# Antibody Fv variants against a Leptospira PIN domain toxin

The target is a PIN domain protein from Leptospira, the toxin component of a toxin-antitoxin system.

Target sequence: MPANLLADGNVDIRIVRELGNFGYIVHSISEDYKGLSDYQIIQLAKRLDSVILTLDKDFGEWVFSHKEDSLGVIFLRYDAKEYQKITVSLTKLLELHDVNLKGKFAILTLTKVRIREIHL

Starting Fv, each chain numbered sequentially: VH: QVQLVQSGAEVKKPGSSVKVSCKASGGDLGYAIISWVRQAPGQGLEYLGEVILRSGKTNYNKKFKGRVTITADKSTSTAYMELSSLRSEDTAVYYCARGNLIRGYVPEQKYYWGQGTMVTVSS VL: DVVMTQSPLSLPVTLGQPASISCRSSQSELHSNVNNYLNWFQQRPGQSPRRLIYKVSNRDSGVPDRFSGSGSGTDFTLKISRVEAEDVGVYYCMQILPVTDTFGQGTKLEIK

This is the structural model for those sequences.
Amino acid sequence: MPANLLADGNVDIRIVRELGNFGYIVHSISEDYKGLSDYQIIQLAKRLDSVILTLDKDFGEWVFSHKEDSLGVIFLRYDAKEYQKITVSLTKLLELHDVNLKGKFAILTLTKVRIREIHL
Amino acid sequence: QVQLVQSGAEVKKPGSSVKVSCKASGGDLGYAIISWVRQAPGQGLEYLGEVILRSGKTNYNKKFKGRVTITADKSTSTAYMELSSLRSEDTAVYYCARGNLIRGYVPEQKYYWGQGTMVTVSS
Amino acid sequence: DVVMTQSPLSLPVTLGQPASISCRSSQSELHSNVNNYLNWFQQRPGQSPRRLIYKVSNRDSGVPDRFSGSGSGTDFTLKISRVEAEDVGVYYCMQILPVTDTFGQGTKLEIK
Repeated sequence: MPANLLADGNVDIRIVRELGNFGYIVHSISEDYKGLSDYQIIQLAKRLDSVILTLDKDFGEWVFSHKEDSLGVIFLRYDAKEYQKITVSLTKLLELHDVNLKGKFAILTLTKVRIREIHL
Repeated sequence: QVQLVQSGAEVKKPGSSVKVSCKASGGDLGYAIISWVRQAPGQGLEYLGEVILRSGKTNYNKKFKGRVTITADKSTSTAYMELSSLRSEDTAVYYCARGNLIRGYVPEQKYYWGQGTMVTVSS
Repeated sequence: DVVMTQSPLSLPVTLGQPASISCRSSQSELHSNVNNYLNWFQQRPGQSPRRLIYKVSNRDSGVPDRFSGSGSGTDFTLKISRVEAEDVGVYYCMQILPVTDTFGQGTKLEIK
């Protein structure tokens, strides 16, 4: 079953909309919950059963270092002009069979994905 | 348009349990969150918990933890609320309601309520 | 746990006069951005509740403009500029973030 997503406020709204057009359930901080702290975003993601999508390296490292193993995080790393390409890469990651992103921290670029277990 | 249709009224003995259903239809139900709220006669609204229809993930009011079980059947778009070890103070109208934390505050995605289910607990 | 406190609990009002209902959140105003996810509901006698106001001040569609919401931090207010007979009922505030939904105790509005 595809994961629900929670897009942090730094995620380009065009990515959010493209993912919605592909049929993904994407909750958007910038549209609905502007101004939440990192802690509040984590609690919201837990309540919404969602994997966090973010461009904020420090946020991703915070989740990892605090071993929030009920969460999944996808950190996007790309040049802003290539938002369409990173969206395609993201949909490929989300469509992978057998990928369970909860408890994992994924670093996604245009060409590569690196996945680490949060609880390790 | 979203509709929430609940199961019919129930009369129960103390110590038993009750299971109320809430069938959701209309709109995009893929991310629907169904909340359960009760209202004792002459009293205010009290949140019990919620379930995400698609995943079955639940969140409960801790006041009712251990007595309330909320489930979902995504194939029928139906949420269930079961309350166990019934007492006379559990006599209430039980409502389901649909609200999306993110999308439920967009003007066209209204906060919808079921018609209510009267549960009477008496000796 | 967040507690929402409404005042008054009973509000008799003369037709055509204004009414004001307050709601206070126990969640610290350091979380004021989250506290602004505050809704108002109306329940007419014998009916299911309906939403009037979402996110403090936004009227739902079909809600008359005599209803308005305001507030920030921990203190929120629902106002009715001119009370009409159909406004009889119980009004609830509800705060929804981040963990659970919490209703106020309700304010019963009556004519006279």

All structures and binding changes here are computational predictions, not observations.

## Step 1

Heavy p.Arg54Tyr is predicted to impair binding. In the starting design, this CDR-H2 arginine rests against target Met1. The variant cannot be placed reliably, so a poor fit of the rigid ring is only a guess.

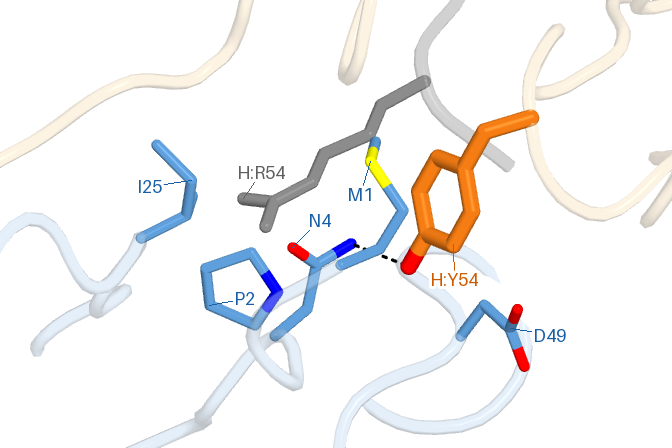
Heavy p.Arg54Tyr, with the old side chain gray, the new one orange, and target residues including Met1 and Asp49 blue. Each close-up shows one of several predicted models, with close polar atoms joined by dashes; the text counts only contacts that most of the models share.

## Step 2

For heavy p.Glu50Ala + light p.Pro98Lys, the model expects binding to fall sharply. Heavy Glu50 in CDR-H2 forms a salt bridge with target Arg47, while light Pro98 in CDR-L3 grazes target Gln43 and Arg47. No dependable pose emerges, but removing an acid and adding a base near that arginine looks unfavorable. The start remains the current lead.

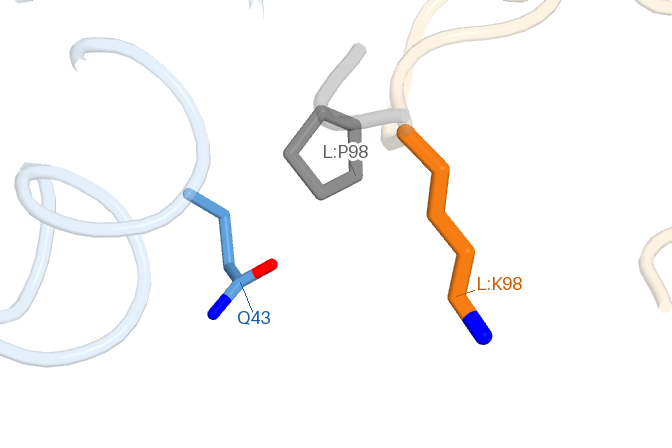
Light p.Pro98Lys, overlaid on the earlier pose beside target Gln43.

## Step 3

With heavy p.Tyr31Arg + light p.Val99Asp, the binder is expected to bind much more tightly. Heavy residue 31 in CDR-H1 lies against target Ile25 before and after. Light residue 99 trades a backbone hydrogen bond to target Arg47 for packing against target Gln43.

Target Arg47 now bonds to the backbones of light Leu97 and Thr100, releasing light Ile96, and light Leu97 leaves target Tyr33. A better-seated CDR-L3 may explain the gain, though neither change is isolated. Both carry forward.

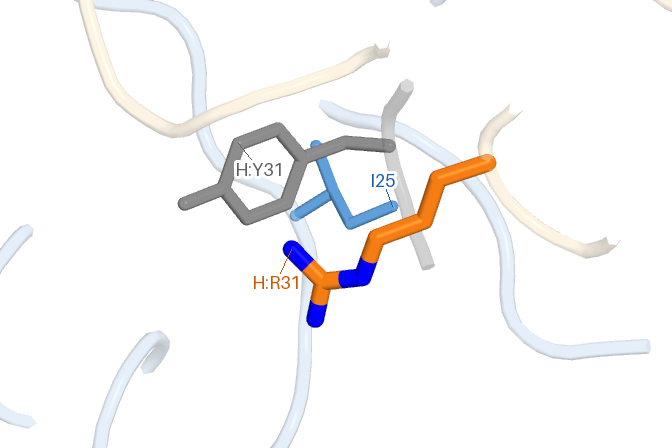
Heavy p.Tyr31Arg beside target Ile25.

## Step 4

Predicted binding goes down steeply with heavy p.Asn59Trp + heavy p.Gly104Leu. The CDR-H2 tryptophan keeps the asparagine's contact with target Arg47 and adds target Lys46. In CDR-H3, heavy residue 104 shifts from brushing target Val26 and His27 to brushing target Asp32. Light Asp99 loses target Gln43, so the added bulk may displace the Fv.

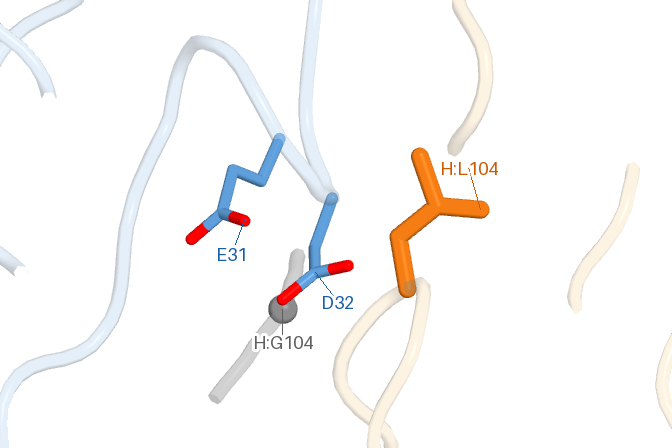
Heavy p.Gly104Leu near target Glu31 and Asp32, with the old binder overlaid on the new pose.

## Step 5

Heavy p.Arg54Ser + heavy p.Tyr105Gly is a predicted improvement. Heavy residue 54 gives up target Met1 and finds no lasting partner. Where heavy Tyr105 only skims target His27, Tyr33 and Leu48, the glycine backbone hydrogen-bonds to that histidine.

Heavy Val106, heavy Pro107 and light Val34 gain packing against target Asp32, His27 and Tyr33, respectively. Removing the ring plausibly lets CDR-H3 settle, though the serine may also contribute. This becomes the current lead.

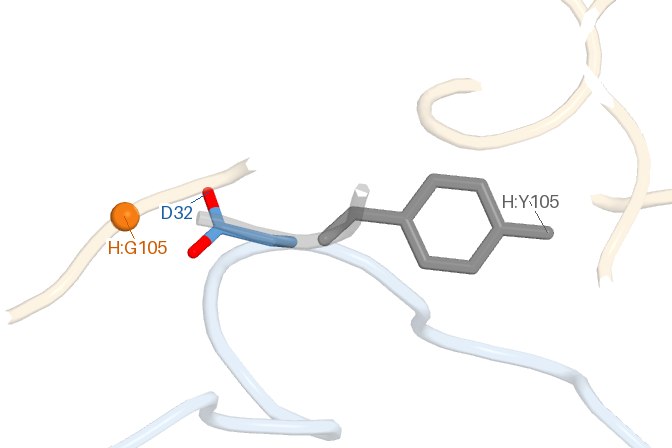
Heavy p.Tyr105Gly near target Asp32, with the old binder overlaid on the new pose.

## Step 6

For heavy p.Ile102Val, the model expects binding to hold. Either CDR-H3 side chain only grazes target Ile25 and His27, so the missing methyl probably matters little. A new backbone bond between light Asn33 and target Lys34 may offset heavy Lys110 approaching the like-charged target Arg47. The isoleucine stays.

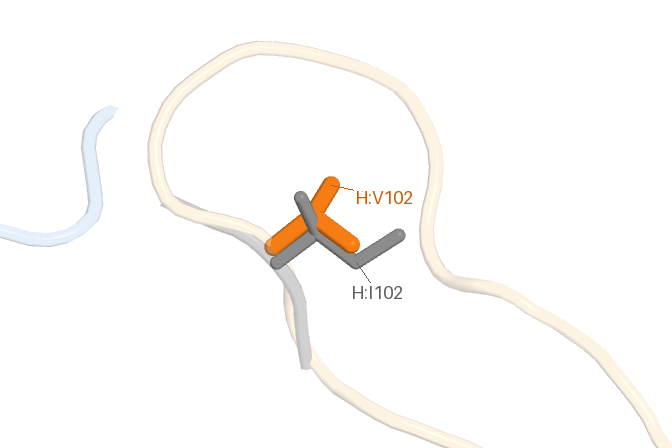
Heavy p.Ile102Val, with no target residue near enough to draw.

## Step 7

With light p.Pro98Val + light p.Asp101Tyr, the binder is expected to bind far less tightly. Valine extends the proline's packing on target Leu36 and Gln40 to Gln43 and Leu44, but tyrosine reduces a CDR-L3 salt bridge with target Arg47 to a glancing touch. CDR-H2 contacts rearrange, and heavy Gly105 and Val106 lose their hold on target His27 and Asp32. The lost charge is a likely, though unisolated, cause.

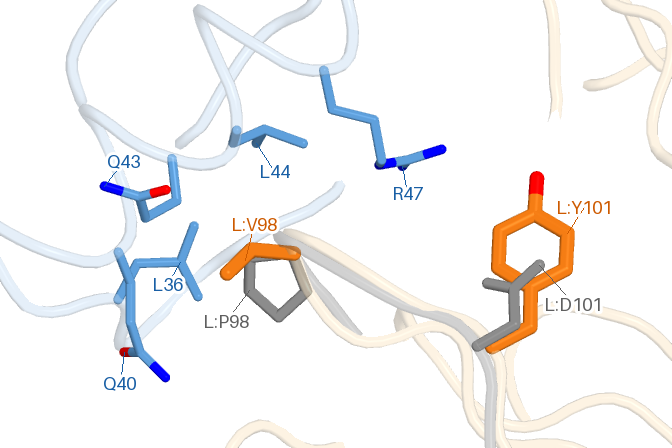
Light p.Pro98Val + light p.Asp101Tyr with target Leu36, Gln40, Gln43, Leu44 and Arg47.

## Step 8

Computed binding drops heavily with heavy p.Gly104Pro + light p.Asp99Thr. Proline adds only faint contact with target Val16 and Arg17 to the glycine's brush with Val26, and threonine keeps the packing on target Gln43. Heavy Gly105 and Val106 again lose contacts. Either a stiffened CDR-H3 or the missing acid could be responsible.

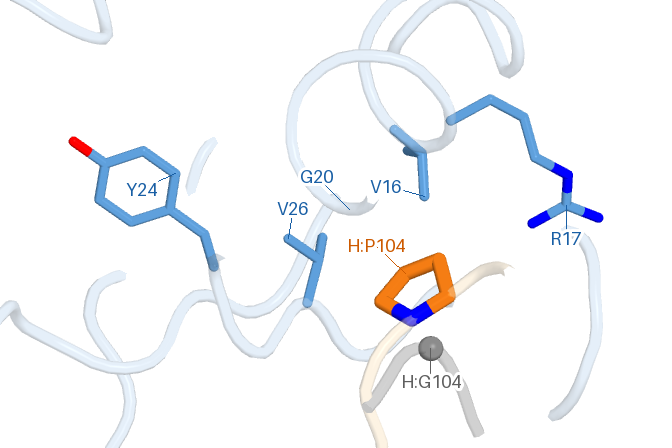
Heavy p.Gly104Pro near target Val16, Arg17 and Val26.

## Step 9

Heavy p.Glu50Lys + heavy p.Gly105His brings a large predicted impairment. The original residues supply a salt bridge to target Arg47 and a backbone bond to target His27. The variant's placement is uncertain, but lysine may repel the arginine, and histidine may crowd CDR-H3.

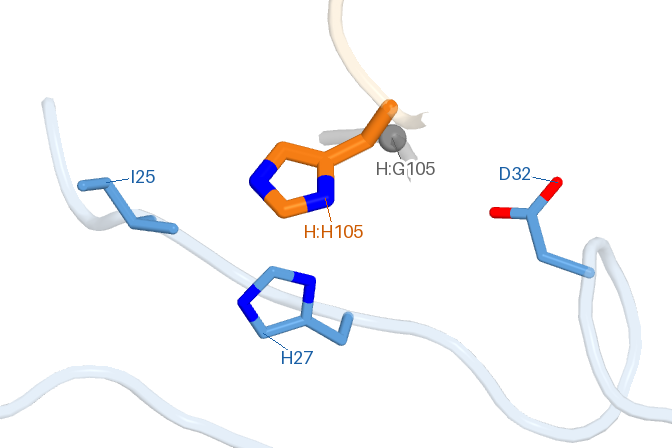
Heavy p.Gly105His, overlaid on the earlier pose near target Ile25, His27 and Asp32.

## Step 10

For heavy p.Ile102Leu + light p.Asp99Ala, the model expects binding to fall a long way. Leucine still only skims target Ile25 and His27, now also Val26. Alanine replaces packing on target Gln43 with marginal contact there and at target Arg47. Heavy Lys57, Gly105 and Val106 lose contacts too. As in step 8, suspicion falls on removing light Asp99, without proof.

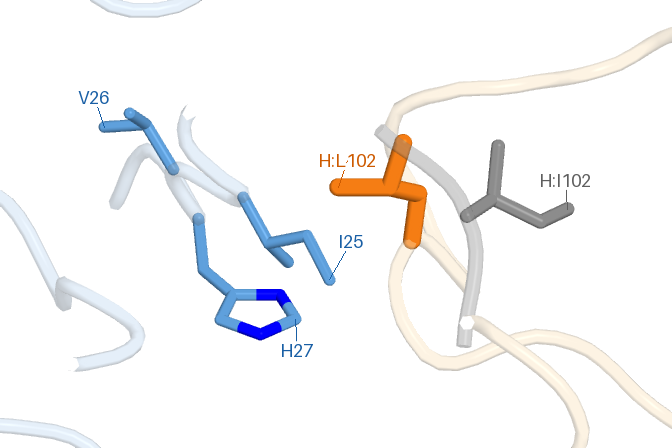
Heavy p.Ile102Leu beside target Ile25, Val26 and His27.

## Step 11

With heavy p.Gly104Met + light p.Asp101Tyr, the binder is expected to bind much more weakly. The glycine scarcely reaches target Val26, whereas the aspartate pairs with target Arg47. There is no trustworthy structure to inspect, but the parallel with step 7 suggests that the salt bridge matters.

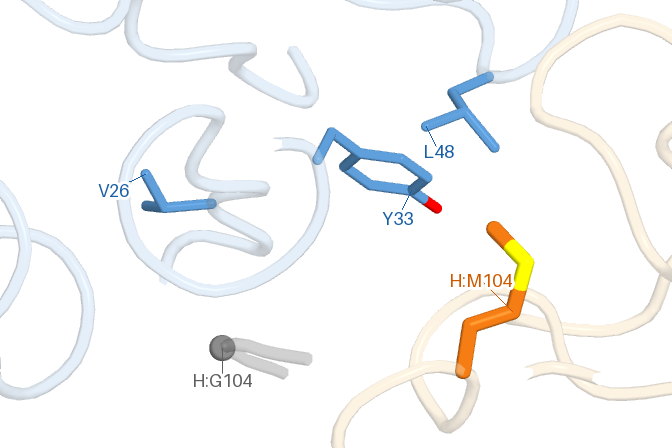
Heavy p.Gly104Met, overlaid on the earlier pose near target Val26, Tyr33 and Leu48.

## Step 12

Predicted binding goes up with light p.Tyr37Gln. Like the tyrosine, this CDR-L1 glutamine bonds to the backbone of target Asp32 and lies against target Asp32 and Tyr33, so local contacts do not explain the gain.

Elsewhere, heavy framework Tyr47 gains a hydrogen bond to target Arg47, and heavy Ile52 and Leu101 meet target Leu48 and His27, respectively. Heavy Gly105 and Val106 lose contacts, which therefore seem dispensable. The slimmer side chain may let the Fv reseat, and this becomes the current lead.

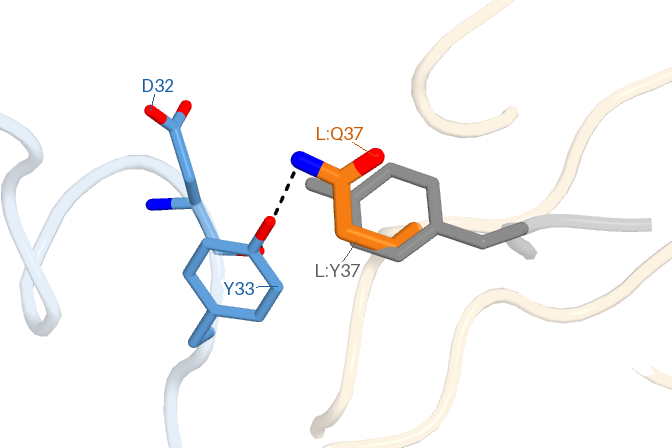
Light p.Tyr37Gln beside target Asp32 and Tyr33.

## Step 13

Heavy p.Ser55Lys + light p.Pro98Ile is predicted to weaken binding. In CDR-H2, the serine's hydrogen bond to target Asp49 gives way to one from lysine to the backbone of target Pro2. Isoleucine keeps the proline's contacts and adds target Gln43, while light Asp99 loses its bond and packing there. These polar losses may outweigh the new packing, including heavy Arg103 against target Ile25.

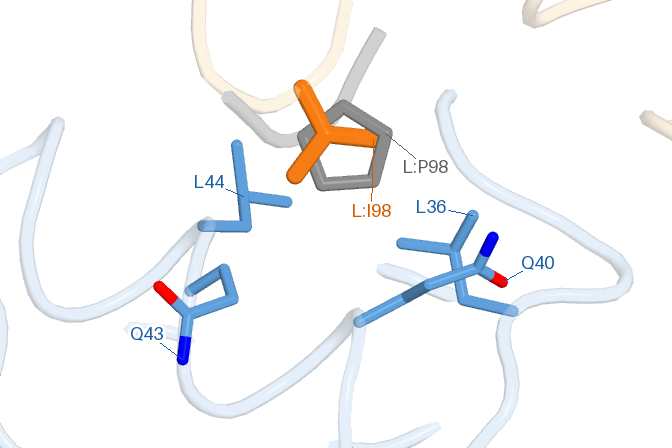
Light p.Pro98Ile with target Leu36, Gln40, Gln43 and Leu44.

## Step 14

For heavy p.Gly104His, the model expects binding to stay about level. A backbone-to-backbone bond with target Val26 is exchanged for packing against target Val16, apparently an even trade. The position can evidently take a sizeable side chain in this setting, but the current lead keeps glycine.

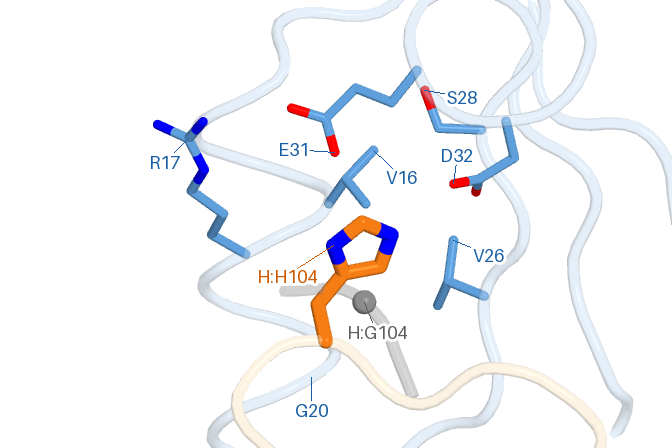
Heavy p.Gly104His with nearby target residues including Val16 and Val26.

## Step 15

With light p.Asn36Arg, the binder is expected to bind about as tightly. The CDR-L1 asparagine bonds to the backbone of target Glu31 and rests on target Asp32, whereas arginine makes no persistent contact. Longer-range attraction to these acids might compensate. The change is not kept.

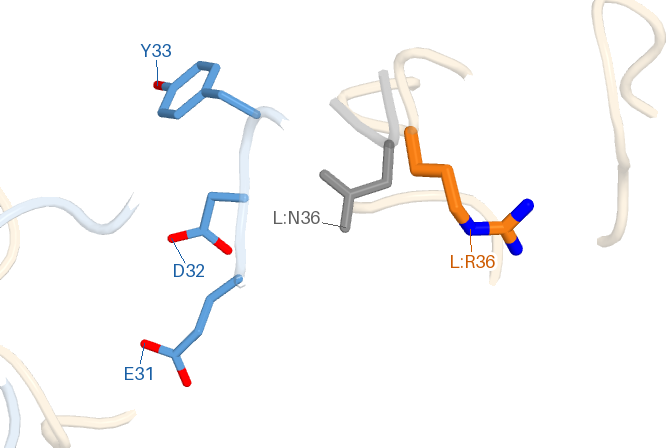
Light p.Asn36Arg near target Glu31, Asp32 and Tyr33.

## Step 16

Modelled binding goes down with heavy p.Ser55Asp. Serine hydrogen-bonds to target Asp49, while its replacement sets one carboxylate near another. Repulsion in place of a bond is the natural reading.

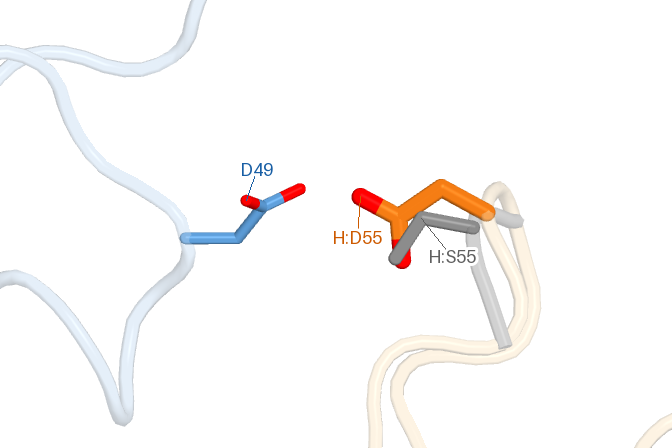
Heavy p.Ser55Asp beside target Asp49.

## Step 17

Light p.Gln37Ala + light p.Pro98Gln gives a severe predicted impairment. The model settles on no clear pose. Alanine presumably forfeits the glutamine's hold on target Asp32 and Tyr33, while a polar replacement for proline may sit poorly against target Leu36 and Leu44.

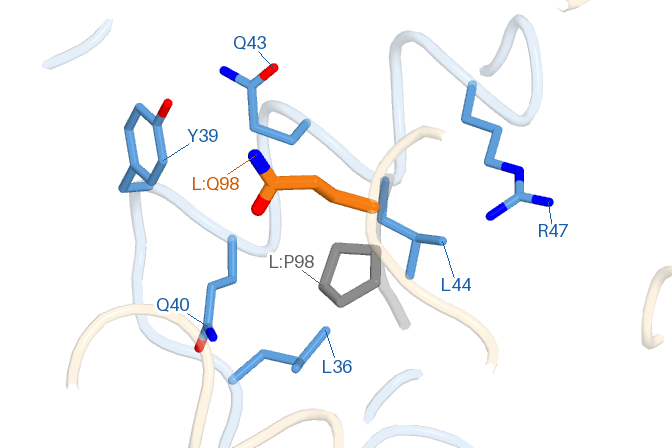
Light p.Pro98Gln, overlaid on the earlier pose near target Leu36, Gln40 and Leu44.

## The final design and what the predictions favor

The best design comes from step 12 and is predicted to bind far better than the start. It carries heavy p.Tyr31Arg + p.Arg54Ser + p.Tyr105Gly and light p.Tyr37Gln + p.Val99Asp.

Final sequence: VH: QVQLVQSGAEVKKPGSSVKVSCKASGGDLGRAIISWVRQAPGQGLEYLGEVILSSGKTNYNKKFKGRVTITADKSTSTAYMELSSLRSEDTAVYYCARGNLIRGGVPEQKYYWGQGTMVTVSS VL: DVVMTQSPLSLPVTLGQPASISCRSSQSELHSNVNNQLNWFQQRPGQSPRRLIYKVSNRDSGVPDRFSGSGSGTDFTLKISRVEAEDVGVYYCMQILPDTDTFGQGTKLEIK

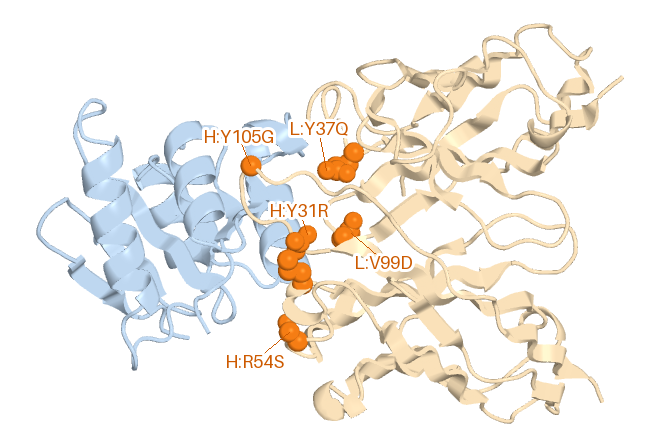
The final complex, with the target pale blue, the binder pale orange, and side chains that differ from the start as orange spheres.

The predictions favor surrounding target Arg47 with acids at heavy 50 and light 101, supported by heavy Tyr47 and the CDR-L3 backbone. Along the same target helix, they prefer light Asp99 against Gln43 and compact light Pro98 against Gln40 and Leu44. They also favor a small, neutral hydrogen-bond donor at heavy 55 for target Asp49, and glutamine at light 37 for target Asp32 and Tyr33.

CDR-H3 follows the target strand at Val26 and His27, with small residues at heavy 105 and 54 favored as a pair. Heavy Val102, heavy His104 and light Arg36 each appear tolerated.

The model argues against removing acids or adding positive charge near target Arg47, facing target Asp49 with another acid, and gaining packing at the expense of the polar contacts to target Gln43 and Arg47. Much of this rests on paired changes, so the preferences at light 37 and heavy 55 are among the most directly supported.